# Shaping a nanobody against a RimJ/RimL acetyltransferase

How can one small protein complement a surface that mixes oily helices, strands with polar backbones, and loops bearing both aromatic rings and charges? That was the problem posed by this site on a RimJ/RimL family protein N-acetyltransferase from Microbacteriaceae. Every structure and binding effect described here was predicted by computation, not measured.

The target, possibly a single domain of the protein: MAVPFRGRGLLTEAAHAVVEFGFDSAPAGLGLVRIEWHAYAGNVASARVARRVGFHFEGTLRLGAAGRNGREDDWVAGMLVGDREKSPAWSILP

The starting nanobody: QVQLQESGGGLVAAGGSLRLSCAASGNGVRLIISGWYRQAPGKERELVASITIVGITDYADSVKGRFTISRDNAKNTVYLAMASLKPEDTAVYYCAAFIVDDRGRLILRLDGFNYWGQGTQVTVSS

A model of the two together, with the target as the first chain:
């Protein structure tokens, strides 16, 4: 479950708006060229949001994140400013 | 180094109001998504309210209509205005956030915040 926002629609809307703000030119935005998404491996709900927003899956970092009960595998995706292609297939999703 | 500092907690009578503040410090740091959590004795920490840098908000049902989250981007500060306080609002309130870090990276982690304050006690007497 996404902790900062309840409901998948609001979480997707928030992520989309944050990504748009990140890419927009200064001073309206941050002028970033790359934004990353991470989640503990197995968090399929978060991964579906990231794919819907337009992130491209990049891999699993073995024990790449600290979790409540020790280190866990970490899923990583990226999005670049100017990406116009639909997200490629994500190997960790159906 | 990023630090989140809460202030504004205290003892208040039922029906009263408090305003919590959370200031982020660190060169070049910007709050991107911020939230207030609370933990009452013997209970799990729960999300109270959240806000993005562009103003999208969410609230727990138990506080909707009584609490308002807001932000001041120039001060890197997020606020929680609490009105019509009830004894069941008694808890330690924690600020949490995602940021653009001092290397200019934005990492979205939608299953948990990376940065937390130390907490501020709110006690509502009956």
């Amino acid at each position: 479950m996404a902790v900062p926002f309840r409901g998948r629609g609001l979480l997707t809307e928030a992520a989309h708006a944050v990504v748009e703000f990140g890419f927009d030119s200064a001073p309206a935005g941050l002028g970033l060229v790359r934004i990353e998404w991470h989640a503990y491996a197995g968090n399929v709900a978060s991964a579906r949001v990231a794919r819907r927003v337009g992130f491209h899956f990049e891999g699993t970092l073995r024990l790449g994140a600290a979790g409540r009960n020790g280190r866990e595998d970490d899923w990583v995706a990226g999005m670049l400013v100017g990406d116009r292609e639909k997200s490629p297939a994500w190997s960790i999703l159906p | 180094q990023v630090q989140l500092q809460e202030s504004g907690g205290g003892l208040v009578a039922a029906g009263g109001s408090l305003r919590l503040s959370c200031a982020a410090s660190g060169n070049g740091v910007r709050l991107i998504i911020s939230g207030w959590y609370r933990q009452a004795p013997g209970k799990e920490r729960e999300l109270v309210a959240s806000i993005t840098i562009v103003g999208i908000t969410d609230y727990a049902d138990s506080v909707k209509g009584r609490f308002t989250i807001s932000r001041d981007n120039a001060k890197n500060t997020v606020y929680l205005a609490m009105a019509s306080l009830k004894p069941e609002d008694t808890a330690v309130y924690y600020c949490a956030a995602f940021i653009v870090d001092d290397r200019g990276r934005l990492i979205l982690r939608l299953d948990g915040f990376n940065y937390w304050g130390q907490g501020t006690q709110v006690t509502v007497s009956s």

Numbering runs sequentially along each chain rather than following an antibody scheme. Mutations were always in the binder, and each candidate was built on and compared with the current lead, initially the starting nanobody.

## 1. Position 107

The first candidate changed I to P at position 107, where the CDR3 isoleucine had rested against target H38. The mutation was predicted to diminish binding sharply and was discarded. The model could not place this binder with confidence. Binder L106 and L108 had made backbone hydrogen bonds to a target strand, so a rigid proline between them probably distorted that pairing.

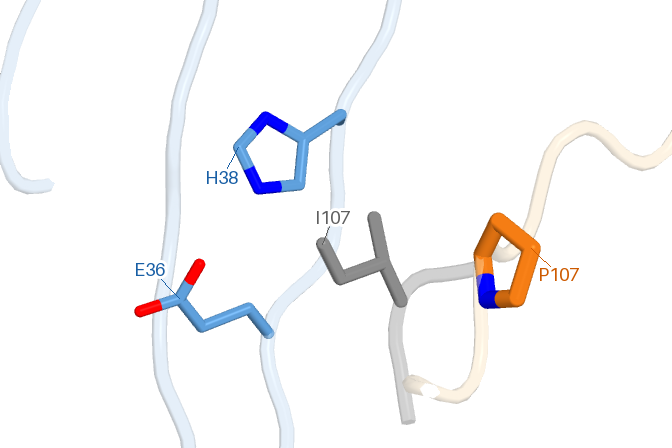
I to P at position 107 near target E36 and H38, with the old side chain gray, the new one orange and target residues blue, as in all close-ups. Each close-up shows one of several predicted models, with close polar atoms joined by dashes; the text follows the consensus of the predictions, so the two can differ.

## 2. Position 32

In CDR1, I became Y at position 32, replacing a side chain that touched target V18. This candidate was less likely to bind, by the model, and was set aside. The tyrosine reached target F21 instead, while binder I33 and T52 also lost hold of V18. Despite new CDR3 contacts, the larger ring seemed to unsettle that hydrophobic cluster.

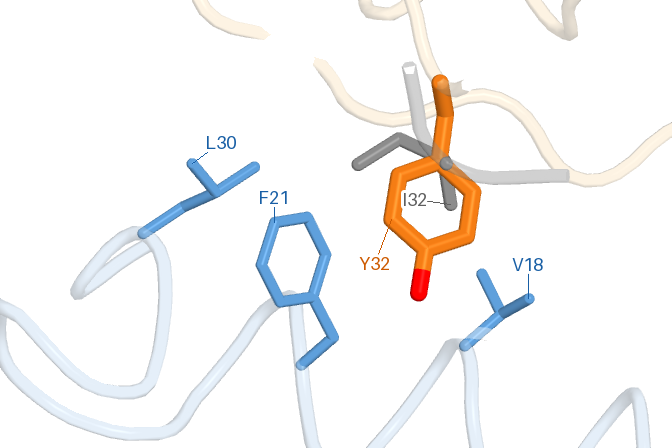
I to Y at position 32, with target V18, F21 and L30.

## 3. Position 30

Next came R to I at position 30, a CDR1 residue that only grazed target L30. The change was predicted to boost binding, and the candidate became the current lead. Isoleucine made equally little contact, although binder I107 now touched target E36. The contacts did not readily explain the gain.

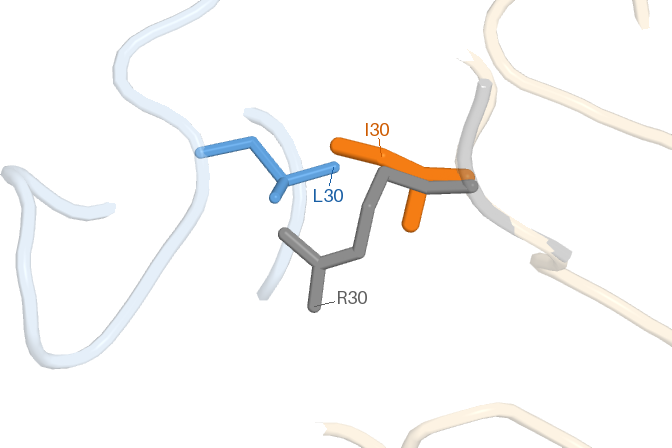
R to I at position 30, with target L30.

## 4. Position 112

This candidate carried G to D at position 112, where the CDR3 glycine had brushed target M1. Predicted binding was essentially unchanged, so glycine stayed. The aspartate formed a salt bridge with target R68, but its benefit may have been offset by the cost of drawing charges out of water.

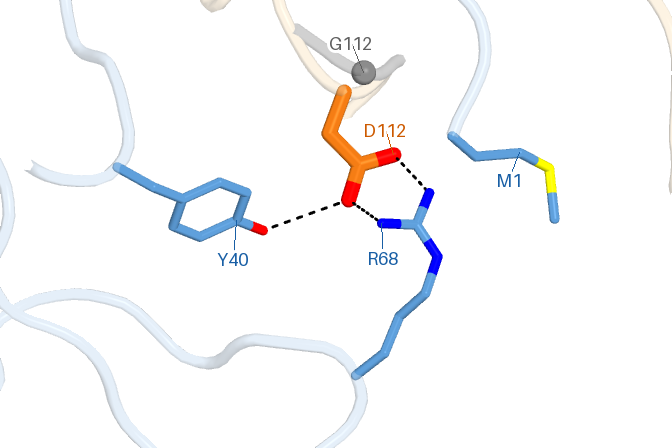
G to D at position 112, with target M1, Y40 and R68.

## 5. Positions 98 and 112

F to L at position 98 was combined with G to Y at position 112. The old residues had made only glancing contact with target P4 and M1, respectively. By the model, the candidate was more likely to bind, and both mutations entered the current lead. Binder Y112 lay against target M1 and Y40, binder L108 reached target F55, and binder L98 had no lasting contact. The added packing might have helped, but this candidate could not separate the mutations.

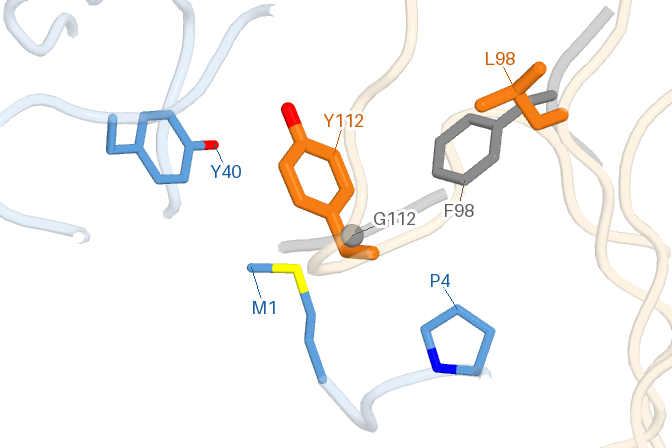
F to L at position 98 and G to Y at position 112, with target M1, P4 and Y40.

## 6. Positions 52 and 110

Here T became G at position 52, and L became F at position 110. The CDR2 threonine had touched target F5, A14 and V18, and the CDR3 leucine target L11. The pair was predicted to diminish binding and was not kept. Phenylalanine added target A15, but glycine scarcely reached F5. Lost CDR2 packing was a plausible cause, though the bulkier ring could also have contributed.

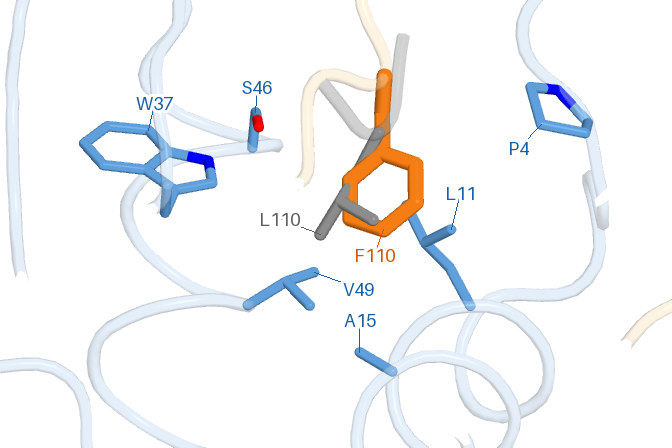
L to F at position 110, with target residues including L11, A15 and W37.

## 7. Positions 106 and 108

The mutations were L to I at position 106 and L to V at position 108. Binder L106 had packed against target L32 and I35, and binder L108 against target F55, while their backbones bonded to the strand bearing target E36 and H38. The model rated this candidate less likely to bind, leaving the current lead in place. The backbone bonds survived, isoleucine added target V18 and L30, and valine traded F55 for target W37. However, CDR2 lost contacts with target A14, V18 and F21, so branching nearer the backbone may have altered how the whole binder sat.

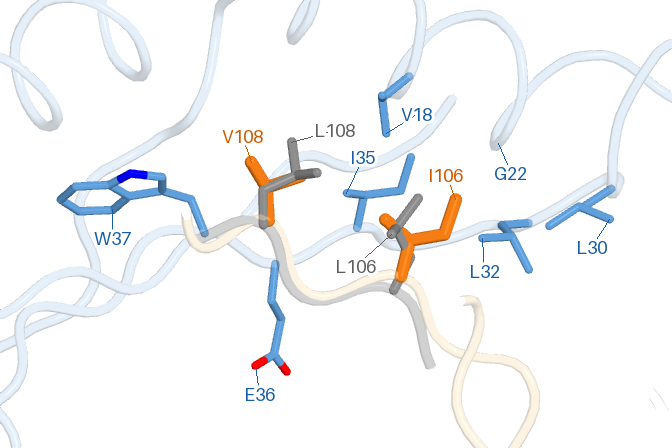
L to I at position 106 and L to V at position 108, with target residues including V18, L32, I35, E36 and W37.

## 8. Position 112

Y to D at position 112 removed the ring lying against target M1 and Y40. Predicted binding hardly moved, and the current lead kept its tyrosine. Aspartate still touched Y40 and hydrogen-bonded to it. The ring thus appeared dispensable, hinting that the change at position 98 had mattered more in candidate 5.

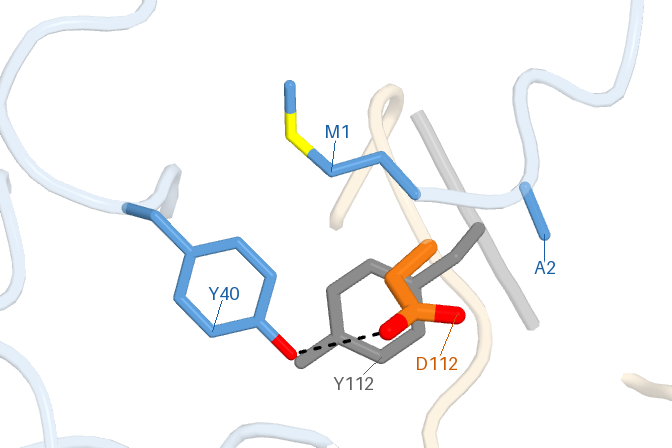
Y to D at position 112, with target M1, A2 and Y40.

## 9. Positions 109 and 113

This candidate paired R to W at position 109 with F to V at position 113. The arginine had touched target H38 and formed a salt bridge with target D74, while the phenylalanine sat against target P4. Together they were predicted to diminish binding severely, and both were dropped. Tryptophan touched target H38 and A39 but could not replace the salt bridge, and valine made no stable contact. Either loss could have been responsible.

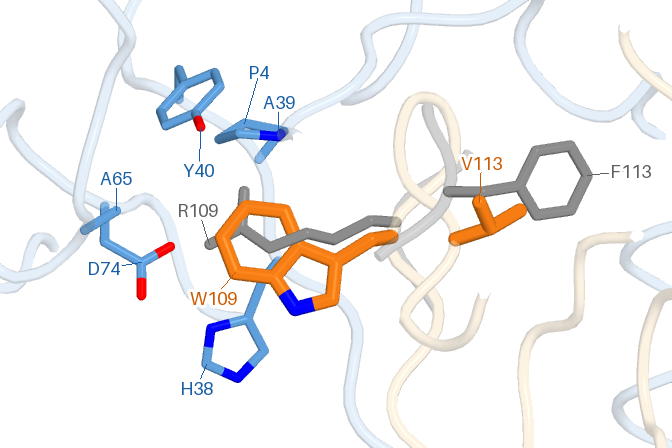
R to W at position 109 and F to V at position 113, with target residues including P4, H38, A39 and D74.

## 10. Positions 98 and 112

L to D at position 98 came with Y to D at position 112. The leucine had no persistent target contact, whereas the tyrosine touched target M1 and Y40. This combination was predicted to boost binding and became the current lead. Binder D98 remained out of contact and D112 only skimmed target M1 and P4, but binder R109 and D111 gained target S46, and binder L110 gained target A50. Since aspartate at 112 alone had been neutral, D98 probably made the difference, perhaps by reshaping CDR3.

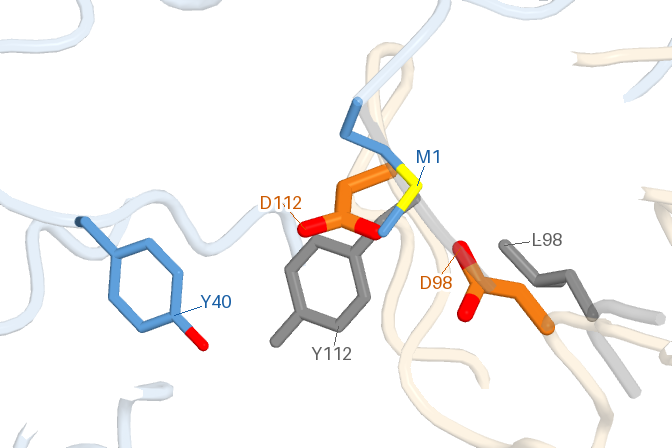
L to D at position 98 and Y to D at position 112, with target M1 and Y40.

## 11. Position 57

In CDR2, T became K at position 57, which lay at the fringe of target F5 and L10. The candidate was about as likely to bind, by the model, and was not adopted. Lysine stayed just as peripheral, presumably leaving its charge in water.

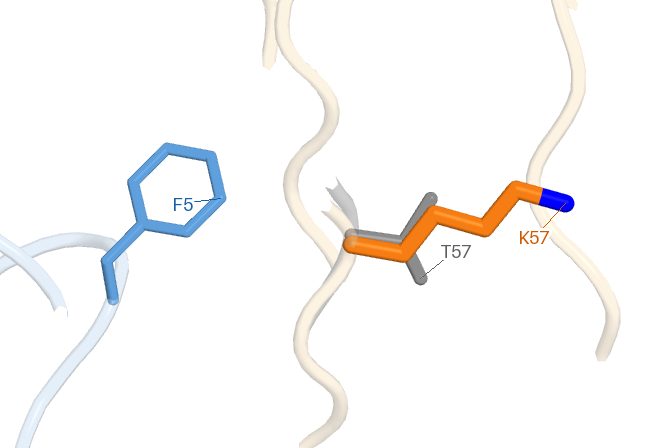
T to K at position 57, with target F5.

## 12. Positions 56 and 100

I to Y at position 56 accompanied V to Q at position 100. Isoleucine had packed against target F5 and A14, and valine had faintly touched target L30 and L32. The model predicted no real change in binding, so the current lead stood. Tyrosine lay along target E13, A14 and A17, and glutamine met L30. These gains were possibly cancelled as CDR1 lost contacts with target F5 and V18.

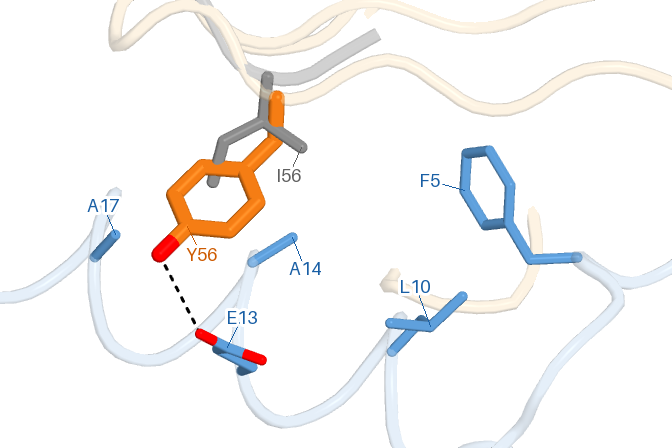
I to Y at position 56, with target F5, L10, E13, A14 and A17.

## 13. Positions 50 and 108

This candidate changed S to L at position 50 and L to H at position 108. Serine had touched target F5 and hydrogen-bonded to its backbone, while leucine packed against target V18 and I35. By the model it was far less likely to bind, and it went no further. Binder L50 merely grazed target L10, and binder H108 kept its backbone bonds but lost the packing. Removing a useful hydroxyl and putting a polar ring among oily residues could each have been costly.

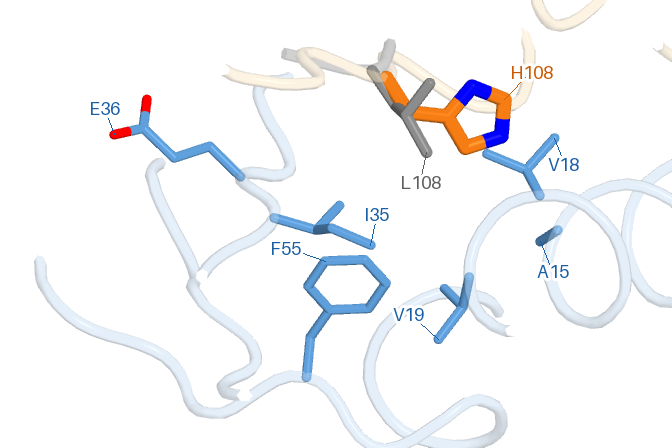
L to H at position 108, with target residues including V18, I35 and E36.

## 14. Position 110

L to K at position 110 replaced a side chain nestled against target W37, V49 and A50. The mutation was predicted to diminish binding greatly and was rejected. Lysine touched target S46 and V49, the binder shifted, and contacts with target A2 and F5 were lost. This hydrophobic patch probably accommodated a charge poorly.

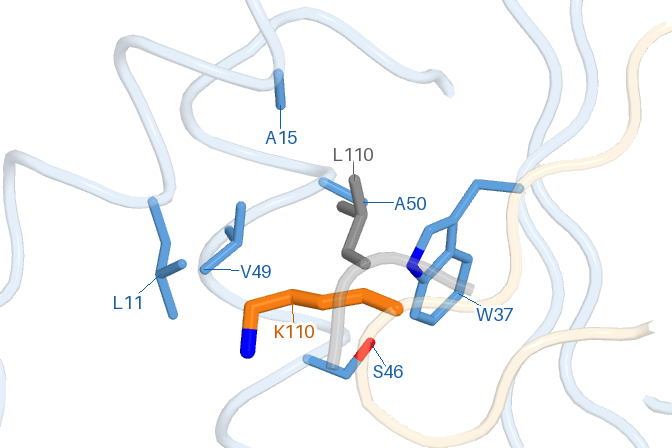
L to K at position 110, with target residues including W37, S46, V49 and A50.

## 15. Positions 52 and 100

T to G at position 52 was joined by V to I at position 100. Threonine had touched target F5 and V18, with valine just within reach of target L30 and L32. The resulting candidate was much less likely to bind, by the model, and the current lead remained. Isoleucine packed against L30, but glycine held no contact, and the binder's framework lost contacts with target A2 and P4. Both candidates with G52 had fared poorly, which implicated the missing threonine, although that mutation was never tested alone.

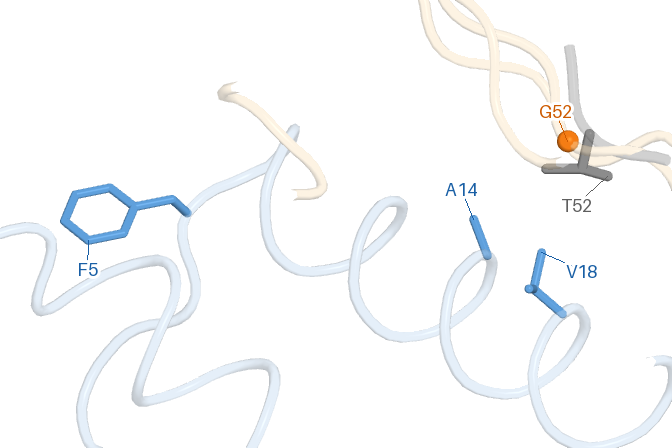
T to G at position 52, with target F5, A14 and V18.

## 16. Positions 107 and 110

I became V at position 107, and L became S at position 110. Isoleucine had touched target E36 and H38, and leucine target W37, V49 and A50. These mutations were predicted to diminish binding and were not retained. Valine preserved its contacts, while serine hydrogen-bonded to target W37, H38 and S46 but gave up V49 and A50, and the binder shifted. The polar bonds apparently could not replace leucine's packing.

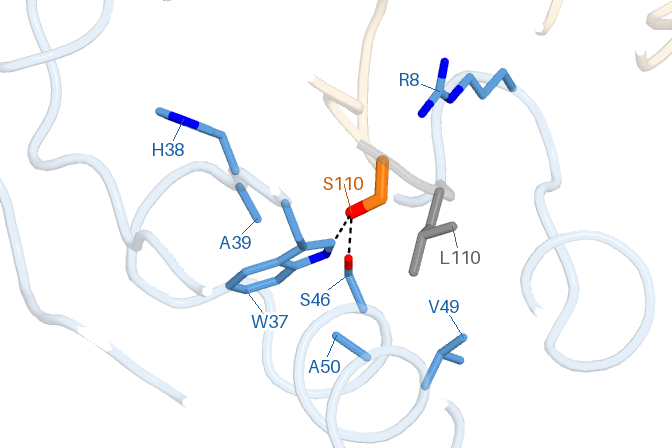
L to S at position 110, with target residues including W37, H38, S46, V49 and A50.

## What this target wanted

Candidate 10 was the best overall, carrying R to I at position 30, F to D at position 98 and G to D at position 112. It was far more likely to bind than the starting nanobody, by the model, and its interface was predicted with confidence.

Its sequence: QVQLQESGGGLVAAGGSLRLSCAASGNGVILIISGWYRQAPGKERELVASITIVGITDYADSVKGRFTISRDNAKNTVYLAMASLKPEDTAVYYCAADIVDDRGRLILRLDDFNYWGQGTQVTVSS

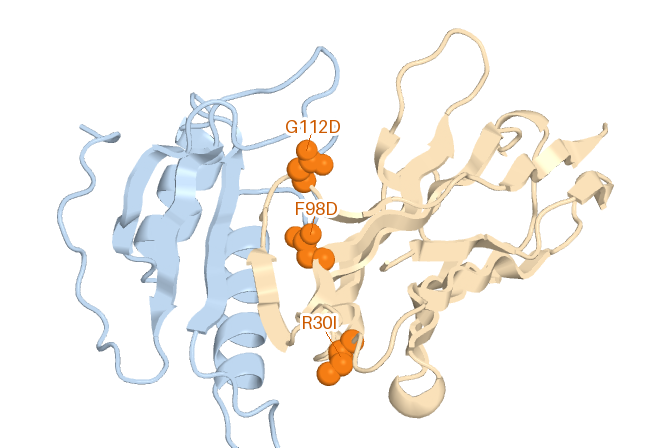
The final complex, with the target pale blue, the binder pale orange and side chains that differ from the start as orange spheres.

The predictions favored keeping the central contacts and adjusting residues around them, since none of the retained mutations touched the target much. In CDR3, binder L106 and L108 paired with the backbone of target E36 and H38 while packing against target I35. Binder L110 covered target W37, V49 and A50, R109 touched target H38, and F113 met target P4. Leucine was favored at 106, 108 and 110, with the clearest evidence at 110.

Around target F5 and V18, the predictions favored modest side chains: binder I32, I33 and T52 for packing, and S50 for its hydrogen bond. Binder D58 and D61 formed salt bridges with target R6, though neither was varied. Positions 57 and 112 tolerated charge, and aspartate was favored at 98.

The clearest things to avoid were proline at 107, lysine at 110 and tyrosine at 32. Paired mutations also cautioned against glycine at 52, polar side chains at 108 or 110, and replacing S50, R109 or F113. New contacts were often predicted to bring no benefit when established packing was lost.